Mutating a minibinder against FAM136A

The target is protein FAM136A from Panheteroptera, possibly a single domain of it: MVDAQARKAEDAMKKLINEVDLQYLRKIQANMHRCAARCCDSTTDSMEQVHNCVQKCSITLKEAEAIVQNEFNSTQDRFQRCVMECNDTVRDRIGAAPTESEMLKHQNDFESCASKCVDKHVALLPTMMKRMKELLASKQQSSALYYPS

The starting binder is a 74-residue minibinder: MSLASFPRNVLIRFWIPFVAAGVIPLEEALEKADRAFEEDGDDDEEAREEARRKLREANQAPPARLARRLRGSR

Here is the predicted structure of the unmutated complex.
Amino acid sequence: MVDAQARKAEDAMKKLINEVDLQYLRKIQANMHRCAARCCDSTTDSMEQVHNCVQKCSITLKEAEAIVQNEFNSTQDRFQRCVMECNDTVRDRIGAAPTESEMLKHQNDFESCASKCVDKHVALLPTMMKRMKELLASKQQSSALYYPS
Amino acid sequence: MSLASFPRNVLIRFWIPFVAAGVIPLEEALEKADRAFEEDGDDDEEAREEARRKLREANQAPPARLARRLRGSR
Repeated sequence: MVDAQARKAEDAMKKLINEVDLQYLRKIQANMHRCAARCCDSTTDSMEQVHNCVQKCSITLKEAEAIVQNEFNSTQDRFQRCVMECNDTVRDRIGAAPTESEMLKHQNDFESCASKCVDKHVALLPTMMKRMKELLASKQQSSALYYPS
Repeated sequence: MSLASFPRNVLIRFWIPFVAAGVIPLEEALEKADRAFEEDGDDDEEAREEARRKLREANQAPPARLARRLRGSR
């Protein structure tokens, strides 16, 4: 039961990652490489100056990856709190000497509660995607205009 | 930096809370992480060991311990 919900959540996450990559991250990476190529066109900069120029070209991509990571961290914190409530509720109900039948009931109660937390987490993915798109669109435009010298 | 490793990094971080929740067994999560590193062709042993360490740490969380206790009563 819970394994099936976890697989559904993983599949939804993989689709989200691929969409973010195709629409934003891959384009920012392409701009990074174009930026680096222009650094190397210089005939007047020293080798160290060209190296530093190339390193600066990666800043926007690193910022874009941090945006994606921060959005995932925020939703994961909410999921963890949801499951911790399940833990506390079920743990408090377990008696001093539970029978095997009672333990099976507690197992089912915990798994049902955790499954609802997974469903809630999956339901938040579209909202997370919308916010990521807004923030990444800003970085994509900045990346396209950046040419360090 | 390679964007090829980015989906792996996000997926591994995705599994950590599920291990902590007792939703995914530790061994299954370790196999998924190893597979993701192999699919990327990434030989970064330090990143792989860090990912495995975080998964083992997540397995010590109270919900994961409760889930094992509930199953172990059988």

The site is mostly helical. Binder helix 1 lies against nonpolar target residues such as M13, I17, F72 and F79, with polar E10, Q69, Q76 and Q80 alongside. Binder helix 4 covers a patch that includes target M84, N87, V90 and F110, and binder loop residue V23 touches target V2.

All structures and outcomes here are computed, and none comes from an assay. Each design is compared with the reference, the best design so far, which is initially the starting binder.

Design 1. With V23A, predicted binding falls sharply. The loop valine rests against target V2, whereas alanine meets target F110 in a shifted pose that also rearranges the contacts of helix 1. Alanine may be too small to hold the loop in place.

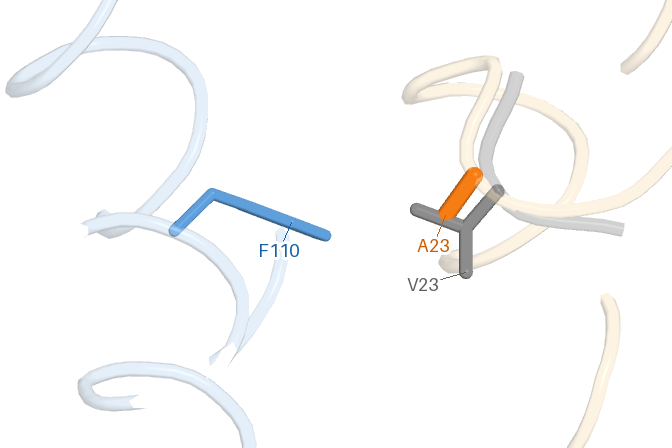
V23A near target F110, with the old binder laid onto the new pose, the old side chain gray, the new one orange and target residues blue. In every panel, a dashed line is a polar contact in that particular model; some don't hold up in repeat predictions, and the text doesn't count them.

Design 2. V23P makes for a much worse binder in the prediction. The variant cannot be placed reliably, so nothing definite replaces valine's contact with target V2. Proline restricts the backbone and may distort the loop.

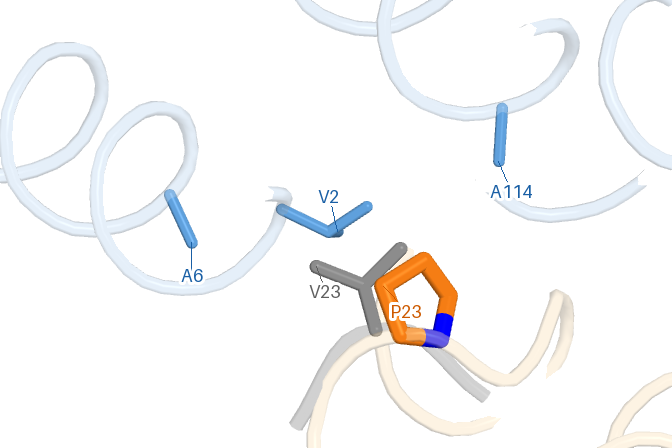
V23P laid onto the earlier pose, with target V2, A6 and A114.

Design 3. Against the reference, the L66P variant loses heavily on predicted affinity. Leucine in helix 4 packs against target N87, V90 and F110, while proline only grazes target R91 and M103, and the pose shifts. Proline probably both removes useful nonpolar surface and disturbs the helix.

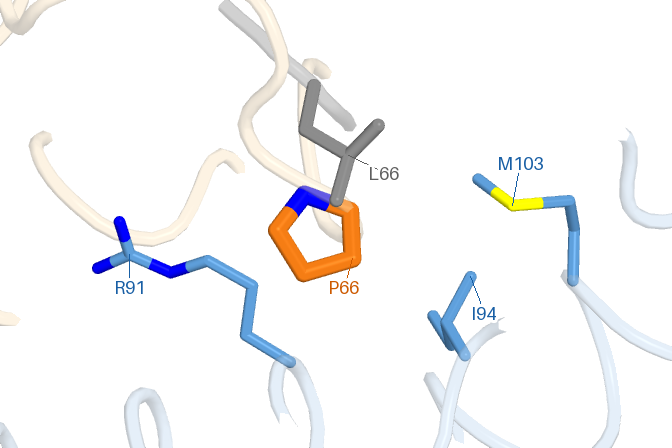
L66P with target R91, I94 and M103, the old binder laid onto the new pose.

Design 4. With R13Q/V23I, predicted binding goes up. In helix 1, glutamine gives up arginine's packing on target Q69 and hydrogen bond to target N73, but keeps the backbone hydrogen bond to target Q76. Isoleucine, branched and nonpolar like valine, still touches target V2. The contacts do not explain the gain, and neither mutation can take sole credit. Both enter the reference.

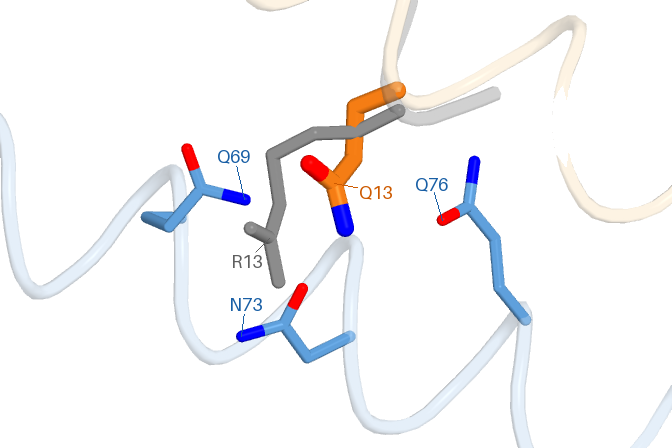
R13Q with target Q69, N73 and Q76.

Design 5. P7A makes for a better predicted binder and is carried forward. Proline has no stable target contact, and alanine only brushes target I17. Elsewhere, binder L3 gains contact with target L25 and E65, and binder F18 with target V118, though binder Q13 loses its backbone hydrogen bond. Alanine favors helices, so the benefit may come from a better-seated helix 1.

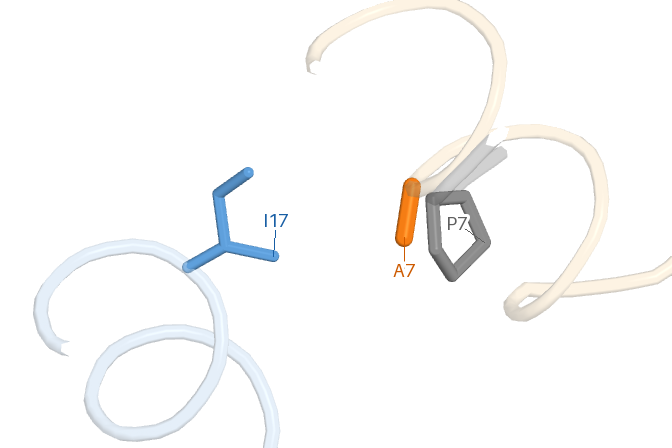
P7A beside target I17.

Design 6. The L70Q variant loses badly to the reference on computed affinity. Leucine in helix 4 nestles among target M103, H106, Q107 and F110, but glutamine finds no lasting partner. Binder P62 and P63 also lose contact with target M84, suggesting that this leucine anchors the whole helix.

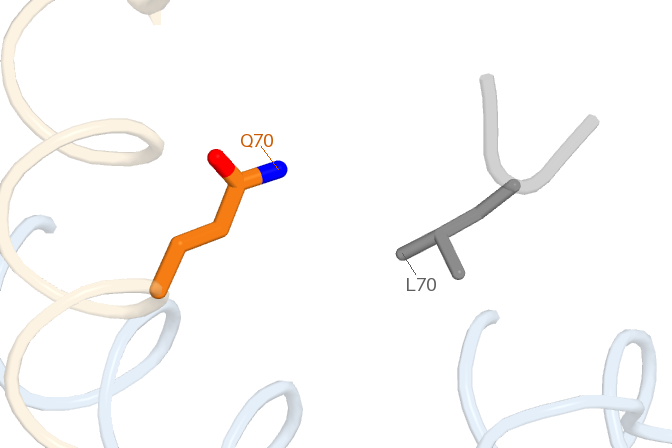
L70Q, with the old binder laid onto the new pose and no target residue close enough to draw.

Design 7. With P62K, expected binding drops steeply. Proline in helix 4 sits against target M84. Lysine makes no consistent contact, and binder R69 comes away from target I94. A flexible, charged side chain seems a poor substitute for a compact ring against methionine.

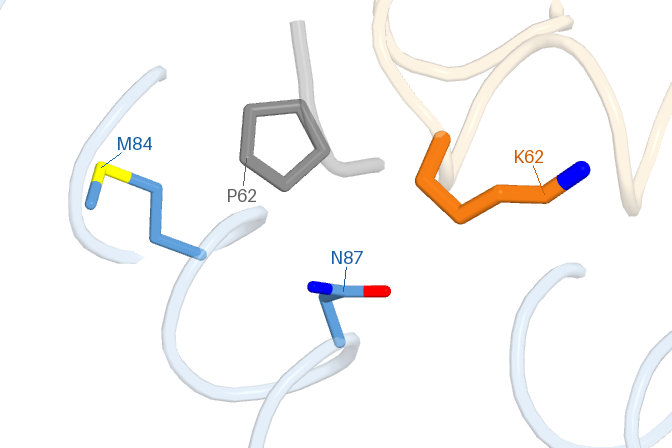
P62K with target M84 and N87.

Design 8. W15Y/I23W makes for a worse binder in the model. In helix 1, tyrosine keeps tryptophan's packing on target E10 and hydrogen-bonds to it. The new loop tryptophan leaves target V2 for target D3, A6, E111, A114 and S115. Its bulk may suit the loop poorly despite the wider contact, but either mutation could be responsible.

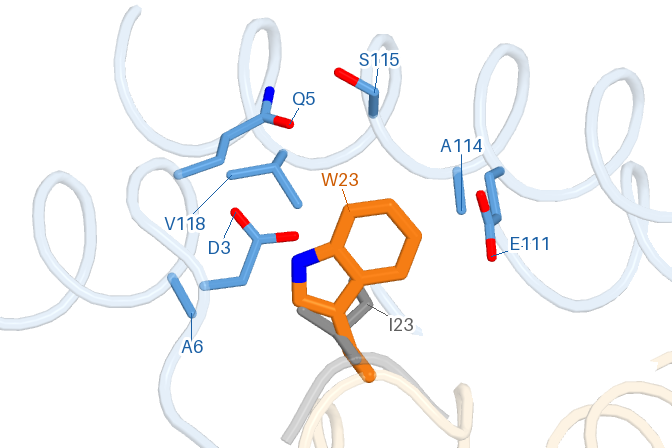
I23W among target D3, A6, E111, A114 and S115.

Design 9. Against the reference, the P62N variant loses by a wide margin on predicted affinity. Asparagine also fails to keep proline's contact with target M84, while binder P63 slips off target V83 and M84, and binder L66 off target N87. Since a neutral replacement fares poorly too, the likely problem is losing proline's nonpolar ring or its rigidity.

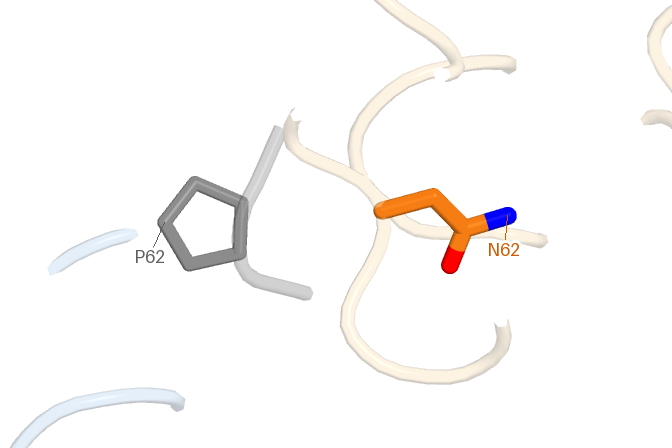
P62N, with the old binder laid onto the new pose and no target residue near enough to show.

Design 10. With L11R/F14M, predicted binding stays about level. In helix 1, leucine packs on target K14 and I17, which arginine hardly reaches. Methionine keeps phenylalanine's contact with target M13 and trades target A9 and E10 for F72. Both changes may be tolerated, or their effects may cancel. Neither is kept.

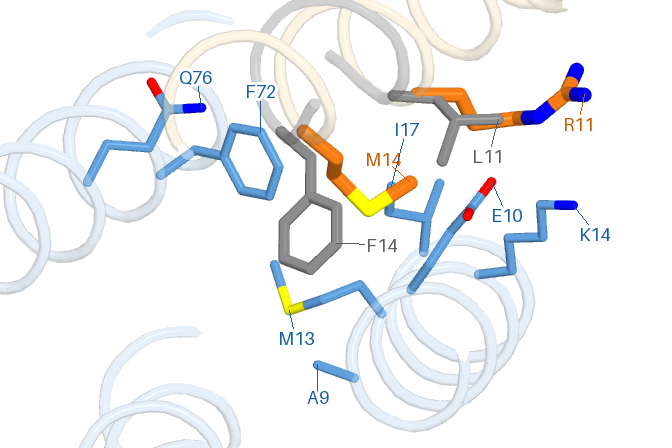
L11R and F14M with target A9, E10, M13, K14, I17 and F72.

Design 11. P17G makes for a better binder by prediction and joins the reference. Proline in helix 1 packs against target Q76, F79 and Q80. Glycine instead makes a backbone hydrogen bond to target Q80, and binder I23 gains contact with target F79. Removing the ring may let the backbone settle closer, outweighing the lost packing.

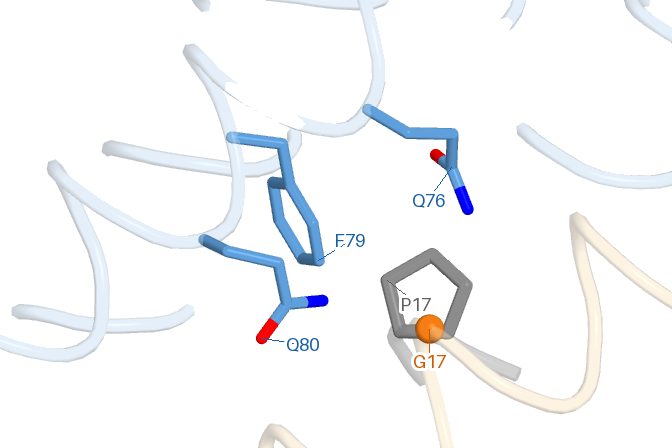
P17G with target Q76, F79 and Q80.

Design 12. The Q13M variant roughly ties the reference on modelled affinity. Glutamine, which in this reference hydrogen-bonds to target Q69, gives way to a methionine that packs on target F72 and makes a backbone hydrogen bond to target Q76. Polar and nonpolar side chains each seem to find a partner here. Q13 stays.

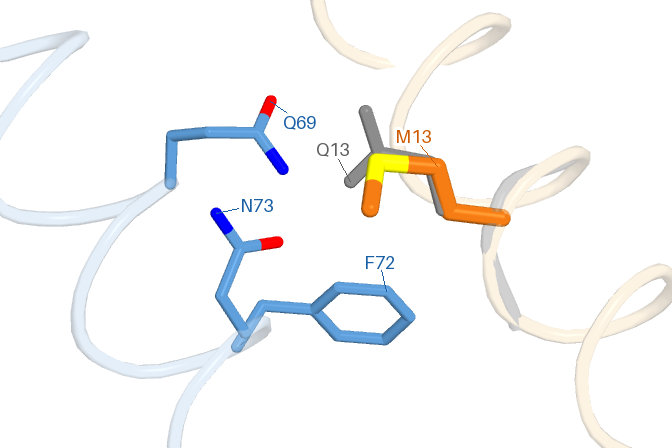
Q13M with target Q69, F72 and N73.

Design 13. With K32L/R71K, computed binding hardly moves. Leucine in helix 2 gives up lysine's salt bridge to target E10 and makes no steady contact. In helix 4, arginine skims target M1 and Q107, and lysine skims target Q107 and E111. The salt bridge appears dispensable, at least in this combination. The reference is unchanged.

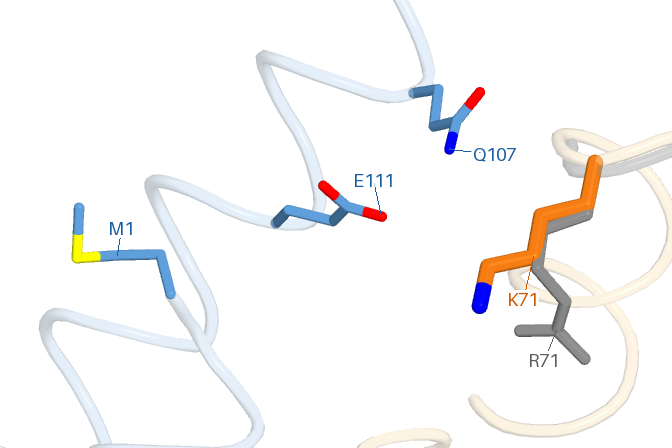
R71K near target M1, Q107 and E111.

Design 14. I23V makes for an essentially unchanged binder in the prediction. Isoleucine touches target V2 and F79, while valine touches target V118. Either branched side chain seems adequate in the loop. This hints that R13Q contributed to the gain in design 4, although the background now differs. I23 stays.

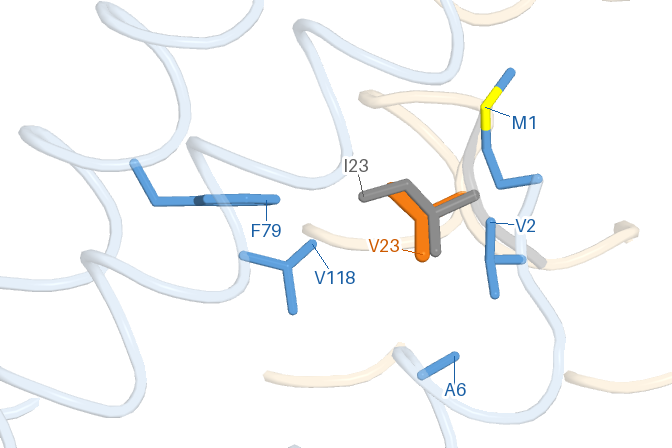
I23V with target V2, F79 and V118.

Design 15. Against the reference, the L3N variant about ties on predicted affinity. Leucine, early in helix 1, packs on target L25, R26 and Q29, whereas asparagine hydrogen-bonds to target D21 and Q29. At this partly polar end of the site, the new bonds plausibly offset the lost packing. L3 is retained.

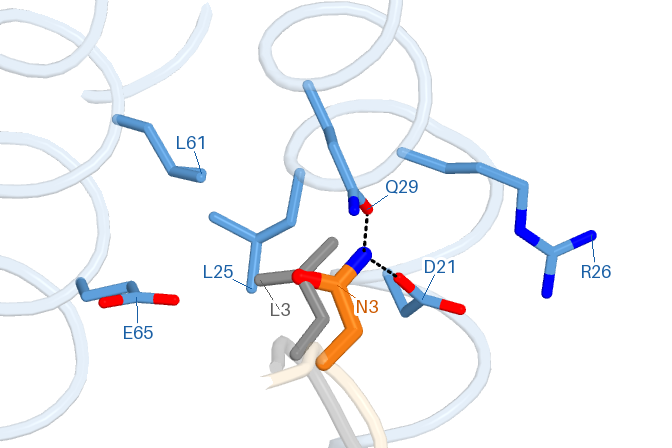
L3N with target D21, L25, R26 and Q29.

Design 16. With F6H/L66W, predicted binding goes down sharply. In helix 1, histidine keeps phenylalanine's contacts with target E65 and V68 but swaps nonpolar L25 for Q69. Tryptophan keeps leucine's contact with target V90, leaving target N87 and F110 for I94, M103 and H106. Binder R69 and L70 lose their contacts with target I94 and H106, respectively. Crowding by tryptophan is plausible, but cannot be separated from the effect of the more polar histidine.

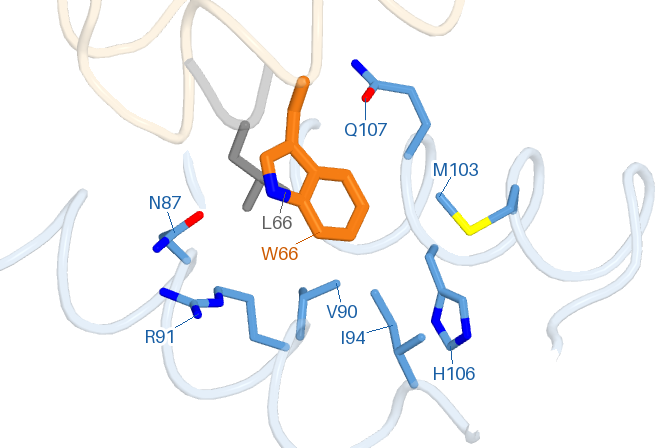
L66W with target N87, V90, I94, M103 and H106.

Design 17. P63T makes for a worse predicted binder and is not kept. Threonine touches target V83, M84 and N87 just as proline does, so local contacts do not explain the drop, though binder Q13 loses its hydrogen bond to target Q69. Proline's rigidity may help position helix 4.

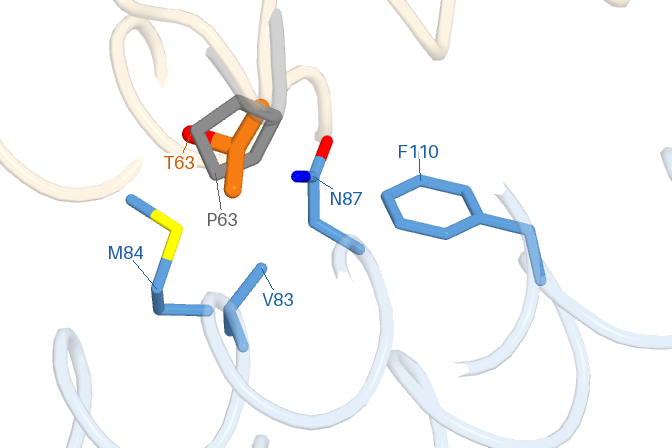
P63T with target V83, M84, N87 and F110.

The best overall is design 11, which carries P7A/R13Q/P17G/V23I. It has a confidently modelled interface and is predicted to bind far better than the starting binder.

Its sequence is: MSLASFARNVLIQFWIGFVAAGIIPLEEALEKADRAFEEDGDDDEEAREEARRKLREANQAPPARLARRLRGSR

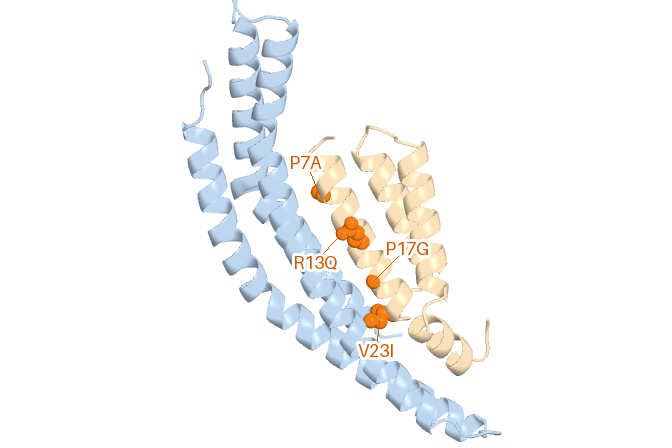
The final complex, with the target pale blue, the binder pale orange and side chains that differ from the start as orange spheres.

The predictions favor a binder that preserves the nonpolar face of helix 4: prolines at 62 and 63 against target M84 and its neighbors, and leucines at 66 and 70 around target F110. In helix 1, they favor alanine at 7 and glycine at 17 over proline, the glycine with a backbone hydrogen bond to target Q80. Binder F6, V10, F18 and A21 also supply packing, although none is mutated on its own. Loop position 23 suits a medium, branched side chain, either valine or isoleucine.

There is latitude at binder positions 3 and 13, where polar and nonpolar residues perform alike, and apparently at 11, 14, 32 and 71, which are changed only in pairs. The predictions argue against polar replacements at 62, 63 and 70, proline at 23 or 66, and alanine at 23. Tryptophan at 23 or 66 also looks unpromising, on the weaker evidence of double mutations.